Interviewer: What surface does the binder cover on its target, an archaeal radical SAM protein?

Designer: An exposed strand edge, the loops around it and neighbouring helices, with many aromatic and aliphatic side chains. All binding effects discussed here come from structure prediction, so both structures and outcomes are computed rather than measured.

Interviewer: The target sequence is: MKQEGFYTYVFVGPIFPYLTDLEEIFKKVSPFVDLFIFEDLNLNQCRKEVFEAIKKNFPELEDKYRNLSKEFWFEKEKEIKELSKKFNKPIKIYFKHTGSLKFR

The starting design, an 86-residue minibinder and our first reference, is: MKALMPEPLVFPVDDDIDMDKIQKEGNKMMLEFLKDPDKYEEERKKNGNLSIEEQFKKALKKAKKKARKKGKKSFIIIINLFYIDN

Structure prediction before any mutation:
């Protein structure tokens, strides 16, 4: 519920495979949100740092991160669209891996 | 298993949102979390173990205050929520 007529965007990004909990985000914050915006994980400039952190702190995920595919991101888009319907909240999806909309 | 939310970042915005800045800030915040997740768990305990909803409401209040100060009618809150295995 907006008290003062502010338009509230929530940006969820980057989505970290197997770590980011999208449904819990919708459950906890949807009542306060006018539009959710989602971004996938782009490893072009941060691949080394991400994999070092995963190897150190989430080693069980290292193989899963190395085997990420476009199909993973298409399924993630499907999940977000289903959550949008479930919680009745508008969304924008900006995934580079699937060719969804670019910002601007 | 425990759910942790890094401290949300809040930015007053116009209709023409600088999404490059938002993406850059989100990447920075999330990478810092990945490198040292224990740091953020310790901060949550210091803050009285606020629920995810309570943490977001606090960020929402901060965002509204900033938007009023800058004369903006919109804001963007950058969030993420991770599961961490104990």
């Amino acid at each position: 519920m907006k008290q003062e007529g502010f338009y509230t965007y929530v940006f969820v990004g980057p989505i970290f495979p197997y770590l980011t909990d999208l449904e819990e985000i919708f459950k906890k914050v949807s009542p306060f949100v006018d539009l959710f915006i989602f971004e996938d994980l782009n490893l072009n400039q941060c691949r080394k740092e991400v994999f070092e952190a995963i190897k150190k702190n989430f080693p069980e995920l290292e193989d899963k991160y190395r085997n990420l595919s476009k199909e993973f991101w298409f399924e993630k888009e499907k999940e977000i669209k289903e959550l949008s319907k479930k919680f009745n909240k508008p969304i924008k999806i900006y995934f580079k891996h699937t060719g969804s909309l670019k910002f601007r | 298993m425990k759910a942790l939310m890094p401290e949300p970042l809040v930015f007053p915005v116009d209709d023409d949102i600088d999404m490059d800045k938002i993406q850059k800030e989100g990447n920075k915040m999330m990478l810092e979390f990945l490198k040292d997740p224990d740091k953020y768990e310790e901060e949550r305990k210091k803050n009285g173990n606020l629920s995810i909803e309570e943490q977001f409401k606090k960020a929402l209040k901060k965002a509204k205050k900033k938007a009023r100060k800058k004369g903006k009618k919109s804001f963007i809150i950058i969030i993420n929520l991770f599961y961490i295995d104990n």

How does the binder fare with the swaps I52Y+R68Q+F75H?

Designer: It ranks lower, and the pose shifts. Binder Phe75 lies against target Phe6 and Thr8 and pairs its backbone with Tyr7 and Tyr9; histidine only grazes Tyr7. Binder Gln68 loses arginine's salt bridge to target Glu4, while Tyr52 adds target Val29. Weakened strand pairing may outweigh that gain.

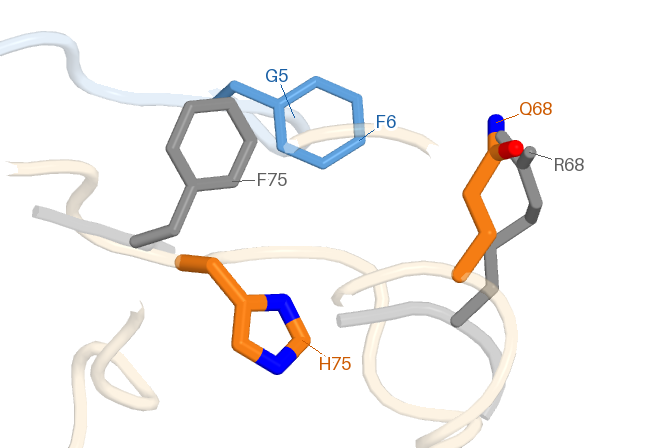
F75H and R68Q near target Gly5 and Phe6, with the old binder overlaid on the new pose; old side chains are gray, new ones orange and target residues blue. Here and below, any dashes link polar atoms that lie close in one sampled model; the text goes by what most predictions agree on, which may be fewer bonds.

Interviewer: What about I76P+I77A, in the binder's pairing strand?

Designer: Computed binding goes down sharply. Binder Ile76 covers target Tyr9 and Phe11, whereas proline hardly reaches Tyr9. Binder Ala77 keeps the backbone hydrogen bond to target Tyr9 but loses the one to Phe11. Proline suits strands poorly and alanine offers little bulk, so either may loosen the pairing.

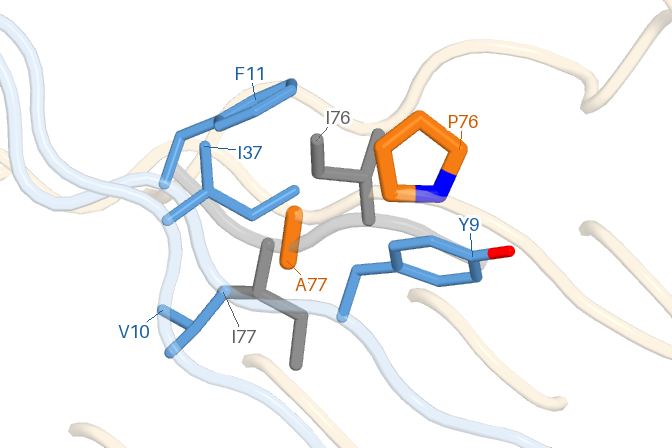
I76P and I77A beside target Tyr9, Val10, Phe11 and Ile37.

Interviewer: And I22M+E53N+K57Y?

Designer: This variant ranks about level. Binder Met22 only brushes target Phe11, which isoleucine rests against, and binder positions 53 and 57 both let go of target Phe32. Those contacts appear dispensable here.

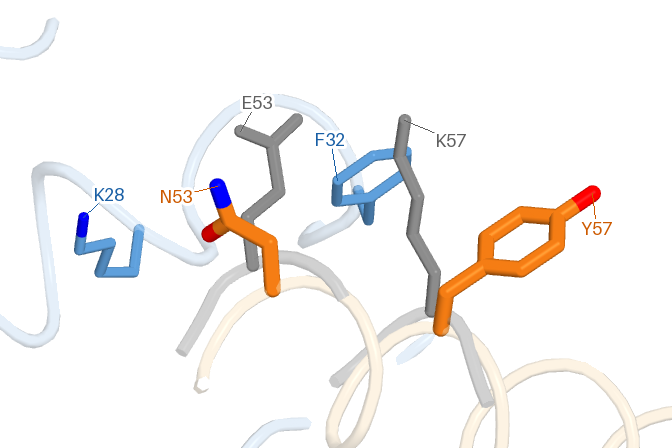
E53N and K57Y with target Lys28 and Phe32.

Interviewer: What does P37S+R68K+I76V do?

Designer: Computed binding stays much the same. Binder Ser37 gives up proline's contact with target Asn57 and Phe58, and Lys68 loses the salt bridge to target Glu4. Binder Val76 keeps target Tyr9 but not Phe11. Valine still favors a strand, which may explain why it is tolerated.

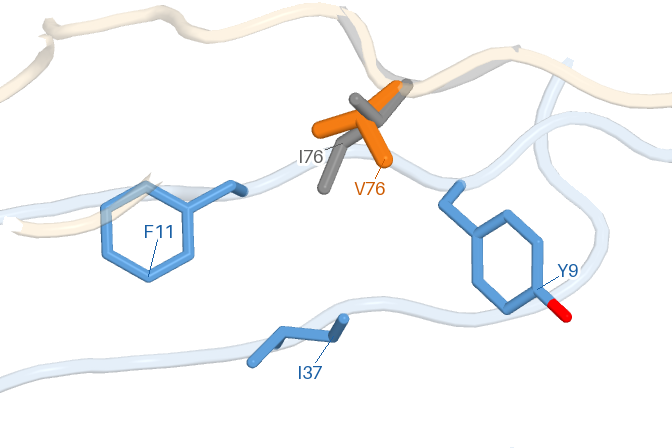
I76V beside target Tyr9, Phe11 and Ile37.

Interviewer: How does F75Y+L81R+Y83N compare?

Designer: It ranks alongside the reference. Binder Tyr75 keeps phenylalanine's contacts and adds a hydrogen bond to target Thr8. Binder Arg81 adds a salt bridge to target Glu24, and Asn83 a hydrogen bond to target Asp21. Contacts lost by the binder's first helix may offset these gains.

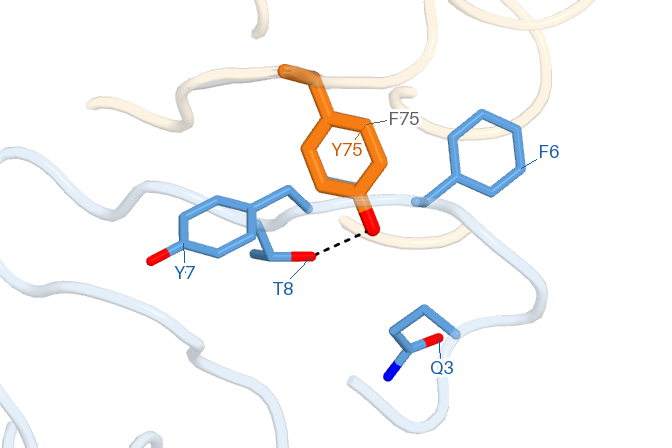
F75Y among target Gln3, Phe6, Tyr7 and Thr8.

Interviewer: Take R68K+N80R.

Designer: That is expected to reduce affinity. Binder Asn80 hydrogen-bonds to target Thr20 and the Pro14 backbone; the longer arginine instead reaches Phe11, Gly13 and Glu39, and neighbouring binder Leu81 loses its backbone bond to target Asp21. Binder Lys68 leaves target Glu4 and Phe6, but that swap was tolerated earlier, so N80R is the likelier cause.

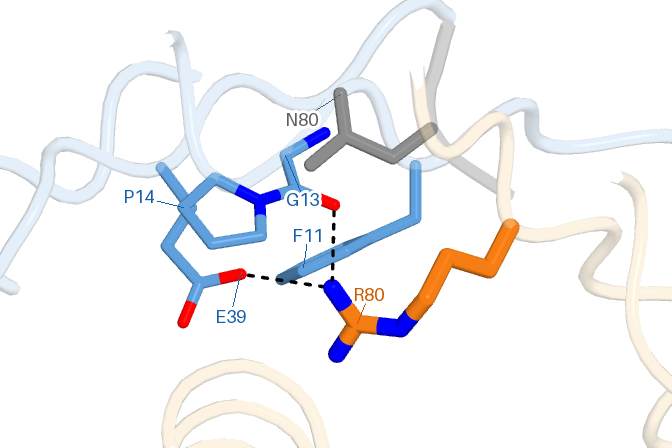
N80R near target Phe11, Gly13, Pro14 and Glu39, with the old binder overlaid on the new pose.

Interviewer: What happens with I79L+F82R?

Designer: Computed binding holds steady. Binder Leu79 loses isoleucine's contact with target Val12 and Val29 but keeps Val10, Ile25 and the backbone bond to Phe11. Binder Arg82 trades target Phe16 for Phe58 and retains Leu19; its aliphatic stem may partly substitute for the ring.

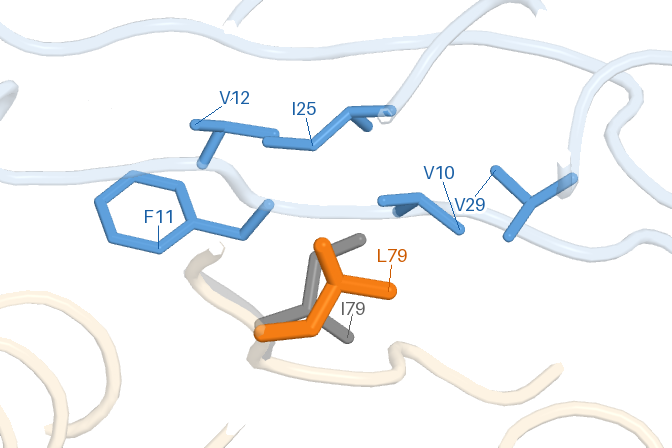
I79L with target Val10, Phe11, Val12, Ile25 and Val29.

Interviewer: And L31Y+F56T+I76V?

Designer: The variant ranks lower. On the binder's third helix, Phe56 spans target Val10, Val29 and Phe32, while threonine reaches only Phe32. Binder Tyr31 moves from target Glu49 and Val50 to Cys46, and Val76 again loses target Phe11. A polar residue in that hydrophobic patch could be costly, as could the bulkier residue at 31.

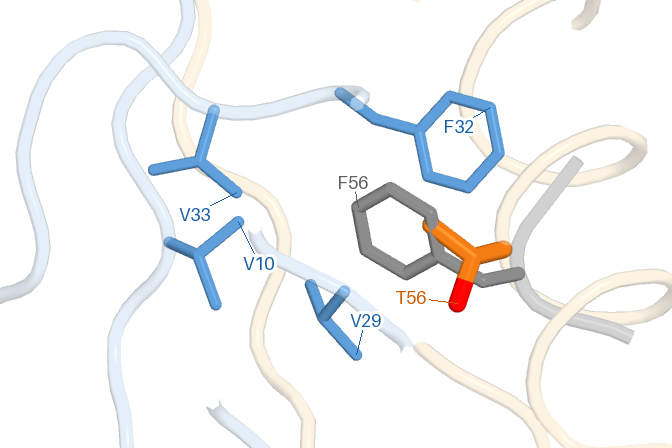
F56T facing target Val10, Val29, Phe32 and Val33.

Interviewer: What comes of D16N+I77V?

Designer: The rank is essentially unchanged. Binder position 16, in a loop, has no lasting target contact either way. Binder Val77 preserves the backbone bonds to target Tyr9 and Phe11, as suits another beta-branched residue.

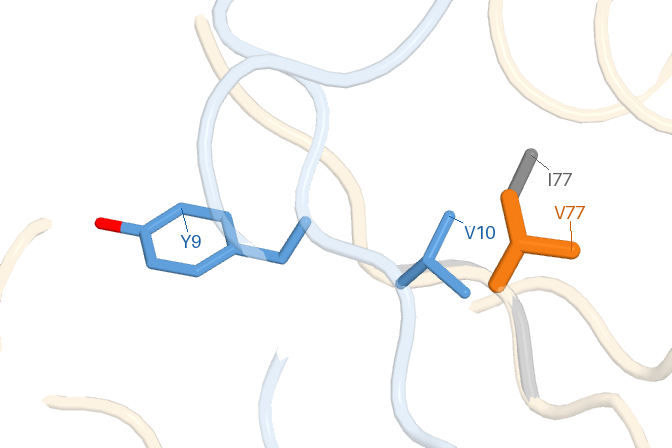
I77V alongside target Tyr9 and Val10.

Interviewer: How about E53F+A67Q, on the binder's third helix?

Designer: Computed binding goes down steeply. Yet binder Phe53 keeps target Phe32 and adds Lys28, and Gln67 touches target Phe6 as alanine does. Binder Leu31 loses target Val50, but so it does in tolerated variants. The contacts don't explain this drop.

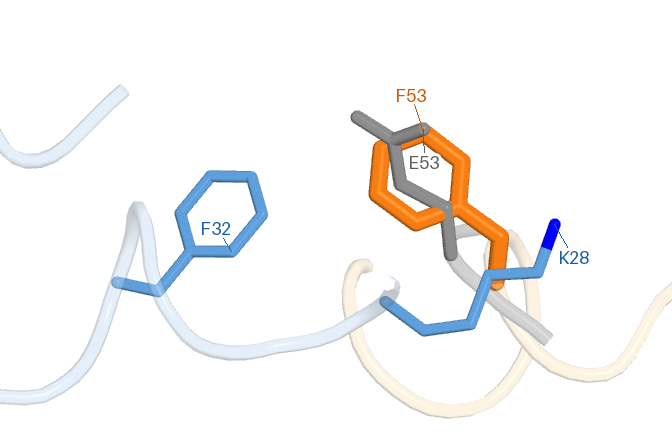
E53F next to target Lys28 and Phe32.

Interviewer: Where does L60K+L81I land?

Designer: It ranks far lower, with a shifted pose. Binder Leu60 rests on target Phe32; lysine instead bonds to that residue's backbone and touches Thr8. Binder position 81 leaves target Asp21, Glu24 and Ile25 for Val10 and Phe11, suggesting the strand pairing has slipped. A charge at a hydrophobic site or branching in the loop could be responsible.

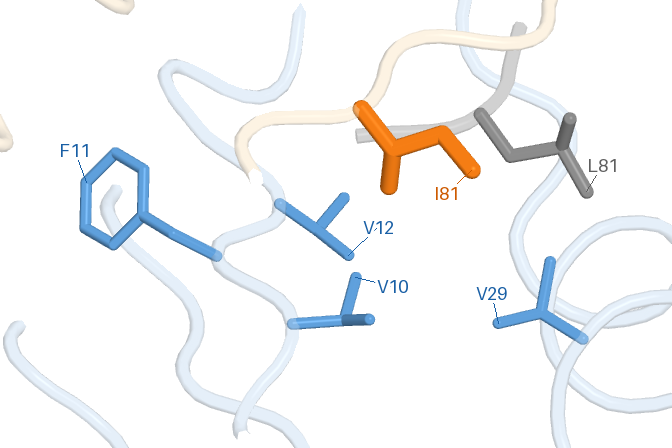
L81I with target Val10, Phe11, Val12 and Val29, the old binder overlaid on the new pose.

Interviewer: What is the effect of L34V+F75Y?

Designer: Computed binding goes up, and this becomes the reference. Binder Val34, in the first helix, keeps target Phe16 and the backbone bond to Asn57, exchanging Phe58 for Ala53. Binder Phe82 now reaches target Phe58, and Tyr75 again hydrogen-bonds to target Thr8. The smaller valine may seat the helix better, but neither swap appears alone, so the credit is joint.

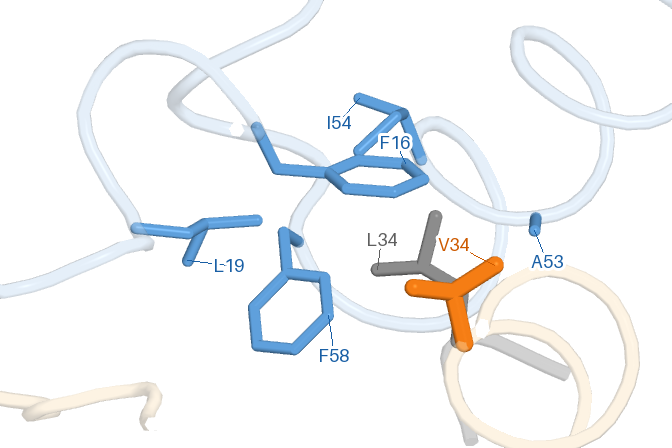
L34V among target Phe16, Leu19, Ala53, Ile54 and Phe58.

Interviewer: From there, what does M30N+Y83K do?

Designer: It ranks about the same. Binder Asn30 keeps methionine's contacts with target Pro14 and Phe16 and adds a hydrogen bond to the Gly13 backbone. Binder Lys83 retains tyrosine's contact with target Asp21 and backbone bond to Leu19. Both sites seem to accept polar side chains.

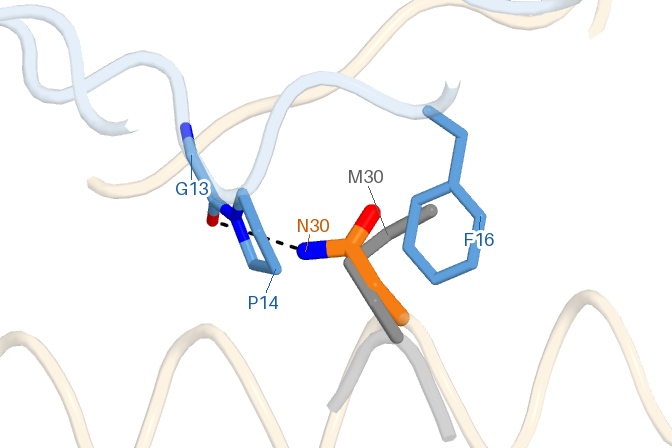
M30N beside target Gly13, Pro14 and Phe16.

Interviewer: And V34I+P37F+F56V?

Designer: Little change in affinity is expected. Binder Ile34 adds target Val50, and Phe37 covers target Asn57 and Phe58 as proline does. Binder Val56 loses target Val10 and Val29, just as threonine did, so that loss by itself probably doesn't explain the earlier drop.

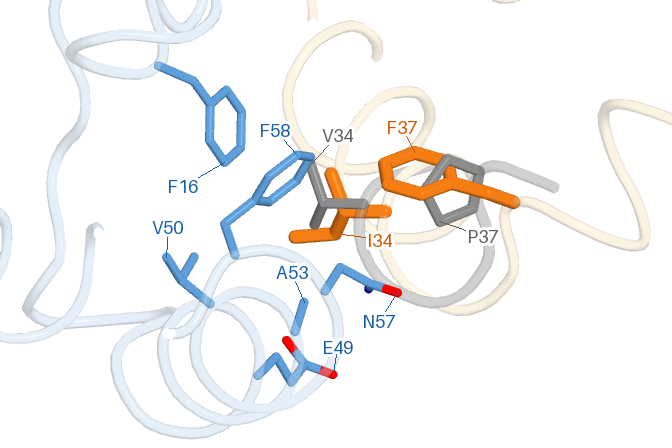
V34I and P37F with target Phe16, Glu49, Val50, Ala53, Asn57 and Phe58.

Interviewer: How does A3L+K57L+D85K fare?

Designer: Computed binding stays level. Binder Leu3 reaches target Glu24, which alanine doesn't, and Leu57 replaces lysine against target Phe32. Binder Glu53 gains a salt bridge to target Lys28. Binder Lys85, replacing an aspartate with no steady contact, only skims target Glu60, while binder Phe82 loses target Phe58.

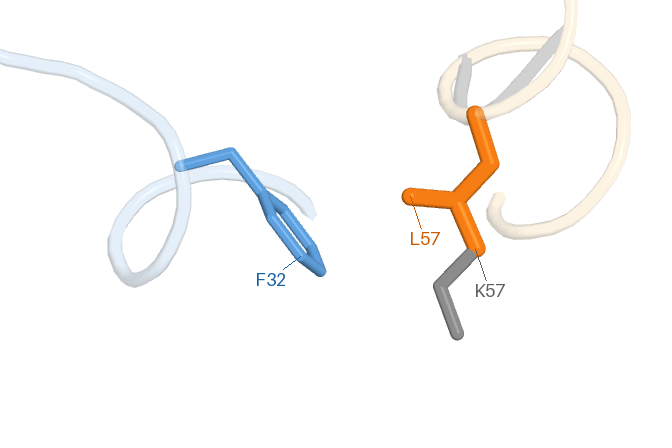
K57L against target Phe32.

Interviewer: What about A3L+K57L+Y83K?

Designer: That is expected to enhance affinity, and it becomes the reference. Binder Leu3 and Leu57 again meet target Glu24 and Phe32, and Lys83 keeps tyrosine's contacts, placing a positive charge beside target Asp21. Salt bridges form from binder Glu53 to target Lys28 and binder Lys64 to target Glu4. Each swap has appeared in a neutral variant, so the benefit seems to depend on the combination.

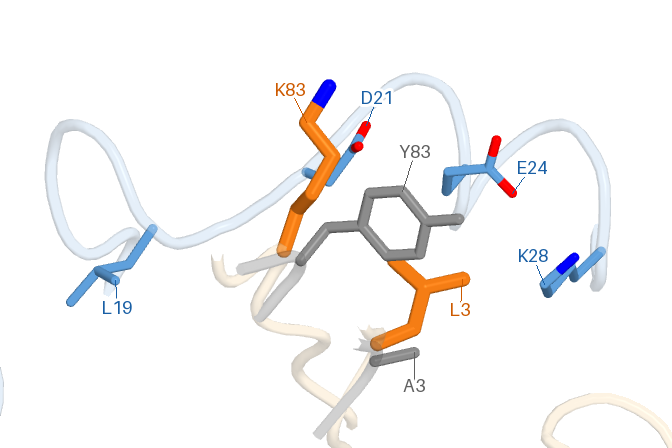
Y83K and A3L near target Leu19, Asp21, Glu24 and Lys28.

Interviewer: What happens with P37E+S74W?

Designer: It ranks much lower. Binder Glu37 loses proline's hold on target Asn57 and scarcely meets Phe58, while Trp74 touches target Tyr7 and Tyr9 as serine does. Binder Lys64 and Phe82 lose target Glu4 and Phe58, respectively. Since serine at 37 was tolerated without contact, the new charge or tryptophan's bulk is a likelier cause.

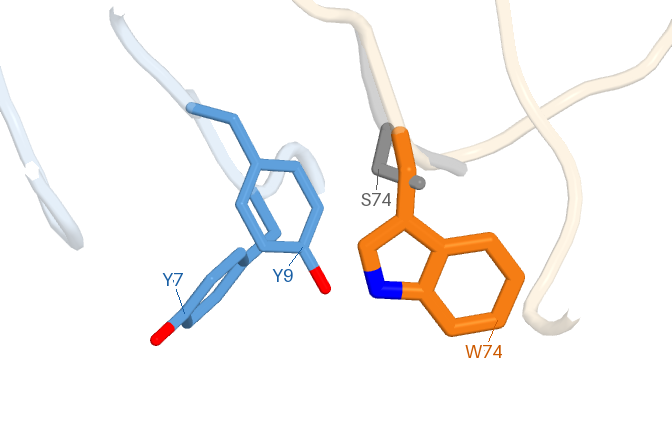
S74W beside target Tyr7 and Tyr9.

Interviewer: And I22V+L57V+F82Y?

Designer: Computed binding goes down. Binder Val22 and Val57 still touch target Phe11 and Phe32, and Tyr82 keeps target Phe16 and Leu19 but loses Phe58. Neutral variants lose that contact too, so it is a weak explanation. Valine's poor helix propensity may matter, since both new valines sit in helices.

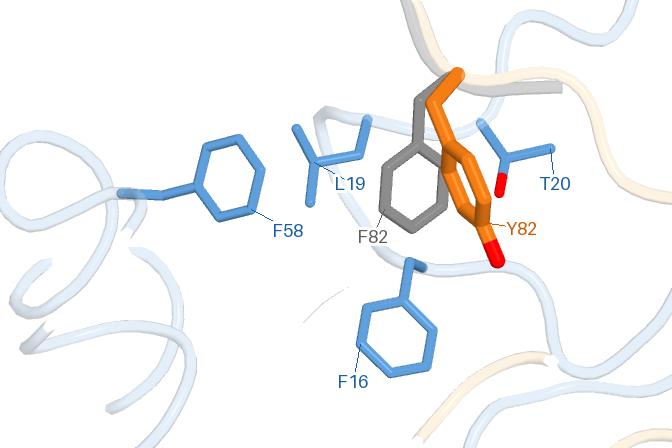
F82Y among target Phe16, Leu19, Thr20 and Phe58.

Interviewer: What does K73A+N80A+K83M give?

Designer: A large reduction in affinity is expected. Binder Ala73 loses lysine's backbone bond to target Tyr7. Binder Ala80 cannot make asparagine's hydrogen bonds to target Pro14 and Thr20, and pairs with Phe11 instead. Binder Met83 touches target Phe16 and Leu19 but loses Asp21 and the Leu19 backbone bond. The pairing appears disturbed at both ends.

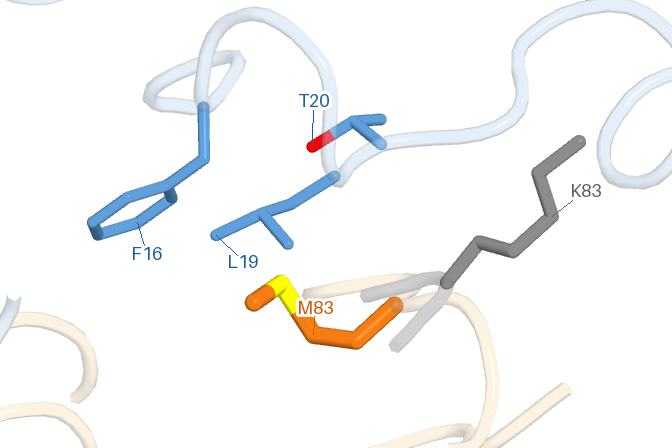
K83M near target Phe16, Leu19 and Thr20, with the old binder overlaid on the new pose.

Interviewer: Which design is best overall?

Designer: The one carrying A3L+L34V+K57L+F75Y+Y83K, which ranks higher than the start and has a confidently predicted interface. Its sequence is: MKLLMPEPLVFPVDDDIDMDKIQKEGNKMMLEFVKDPDKYEEERKKNGNLSIEEQFLKALKKAKKKARKKGKKSYIIIINLFKIDN

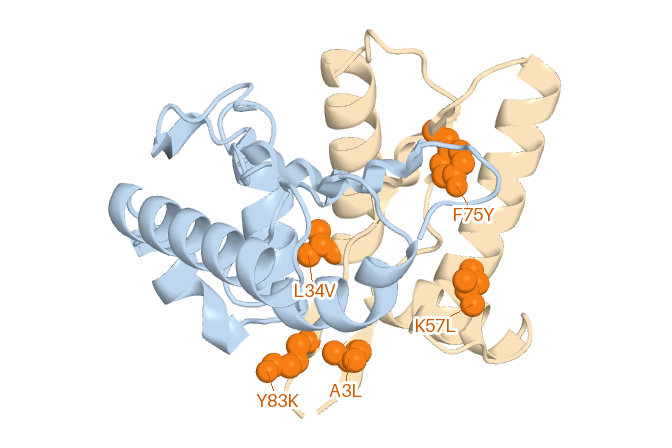
The final complex, with the target pale blue, the binder pale orange and side chains that differ from the start as orange spheres.

Interviewer: So what does this target want from a binder?

Designer: The predictions favor a binder strand paired with target Tyr7, Tyr9 and Phe11, carrying tyrosine or phenylalanine at 75 and aliphatic residues at 76, 77 and 79. Beyond it, they favor binder Asn80 bonding to target Pro14 and Thr20, with the backbones of 81 and 83 holding target Asp21 and Leu19.

On the binder's helices, they favor valine or isoleucine at 34 against target Phe16 and Ala53, and hydrophobic residues at 56, 57 and 60 around target Phe32. Complementary charges border this core: binder Glu53 by target Lys28, Lys64 and Arg68 by target Glu4, and Lys83 by target Asp21.

They disfavor variants that disturb the pairing, including those with histidine at binder position 75, proline at 76, lysine at 60 with isoleucine at 81, or a replacement for Asn80. Variants with extra bulk at 53 and 67, or Glu37 with Trp74, also rank far lower. Because the swaps come in groups, these preferences are inferences, and added contacts alone don't guarantee better computed binding.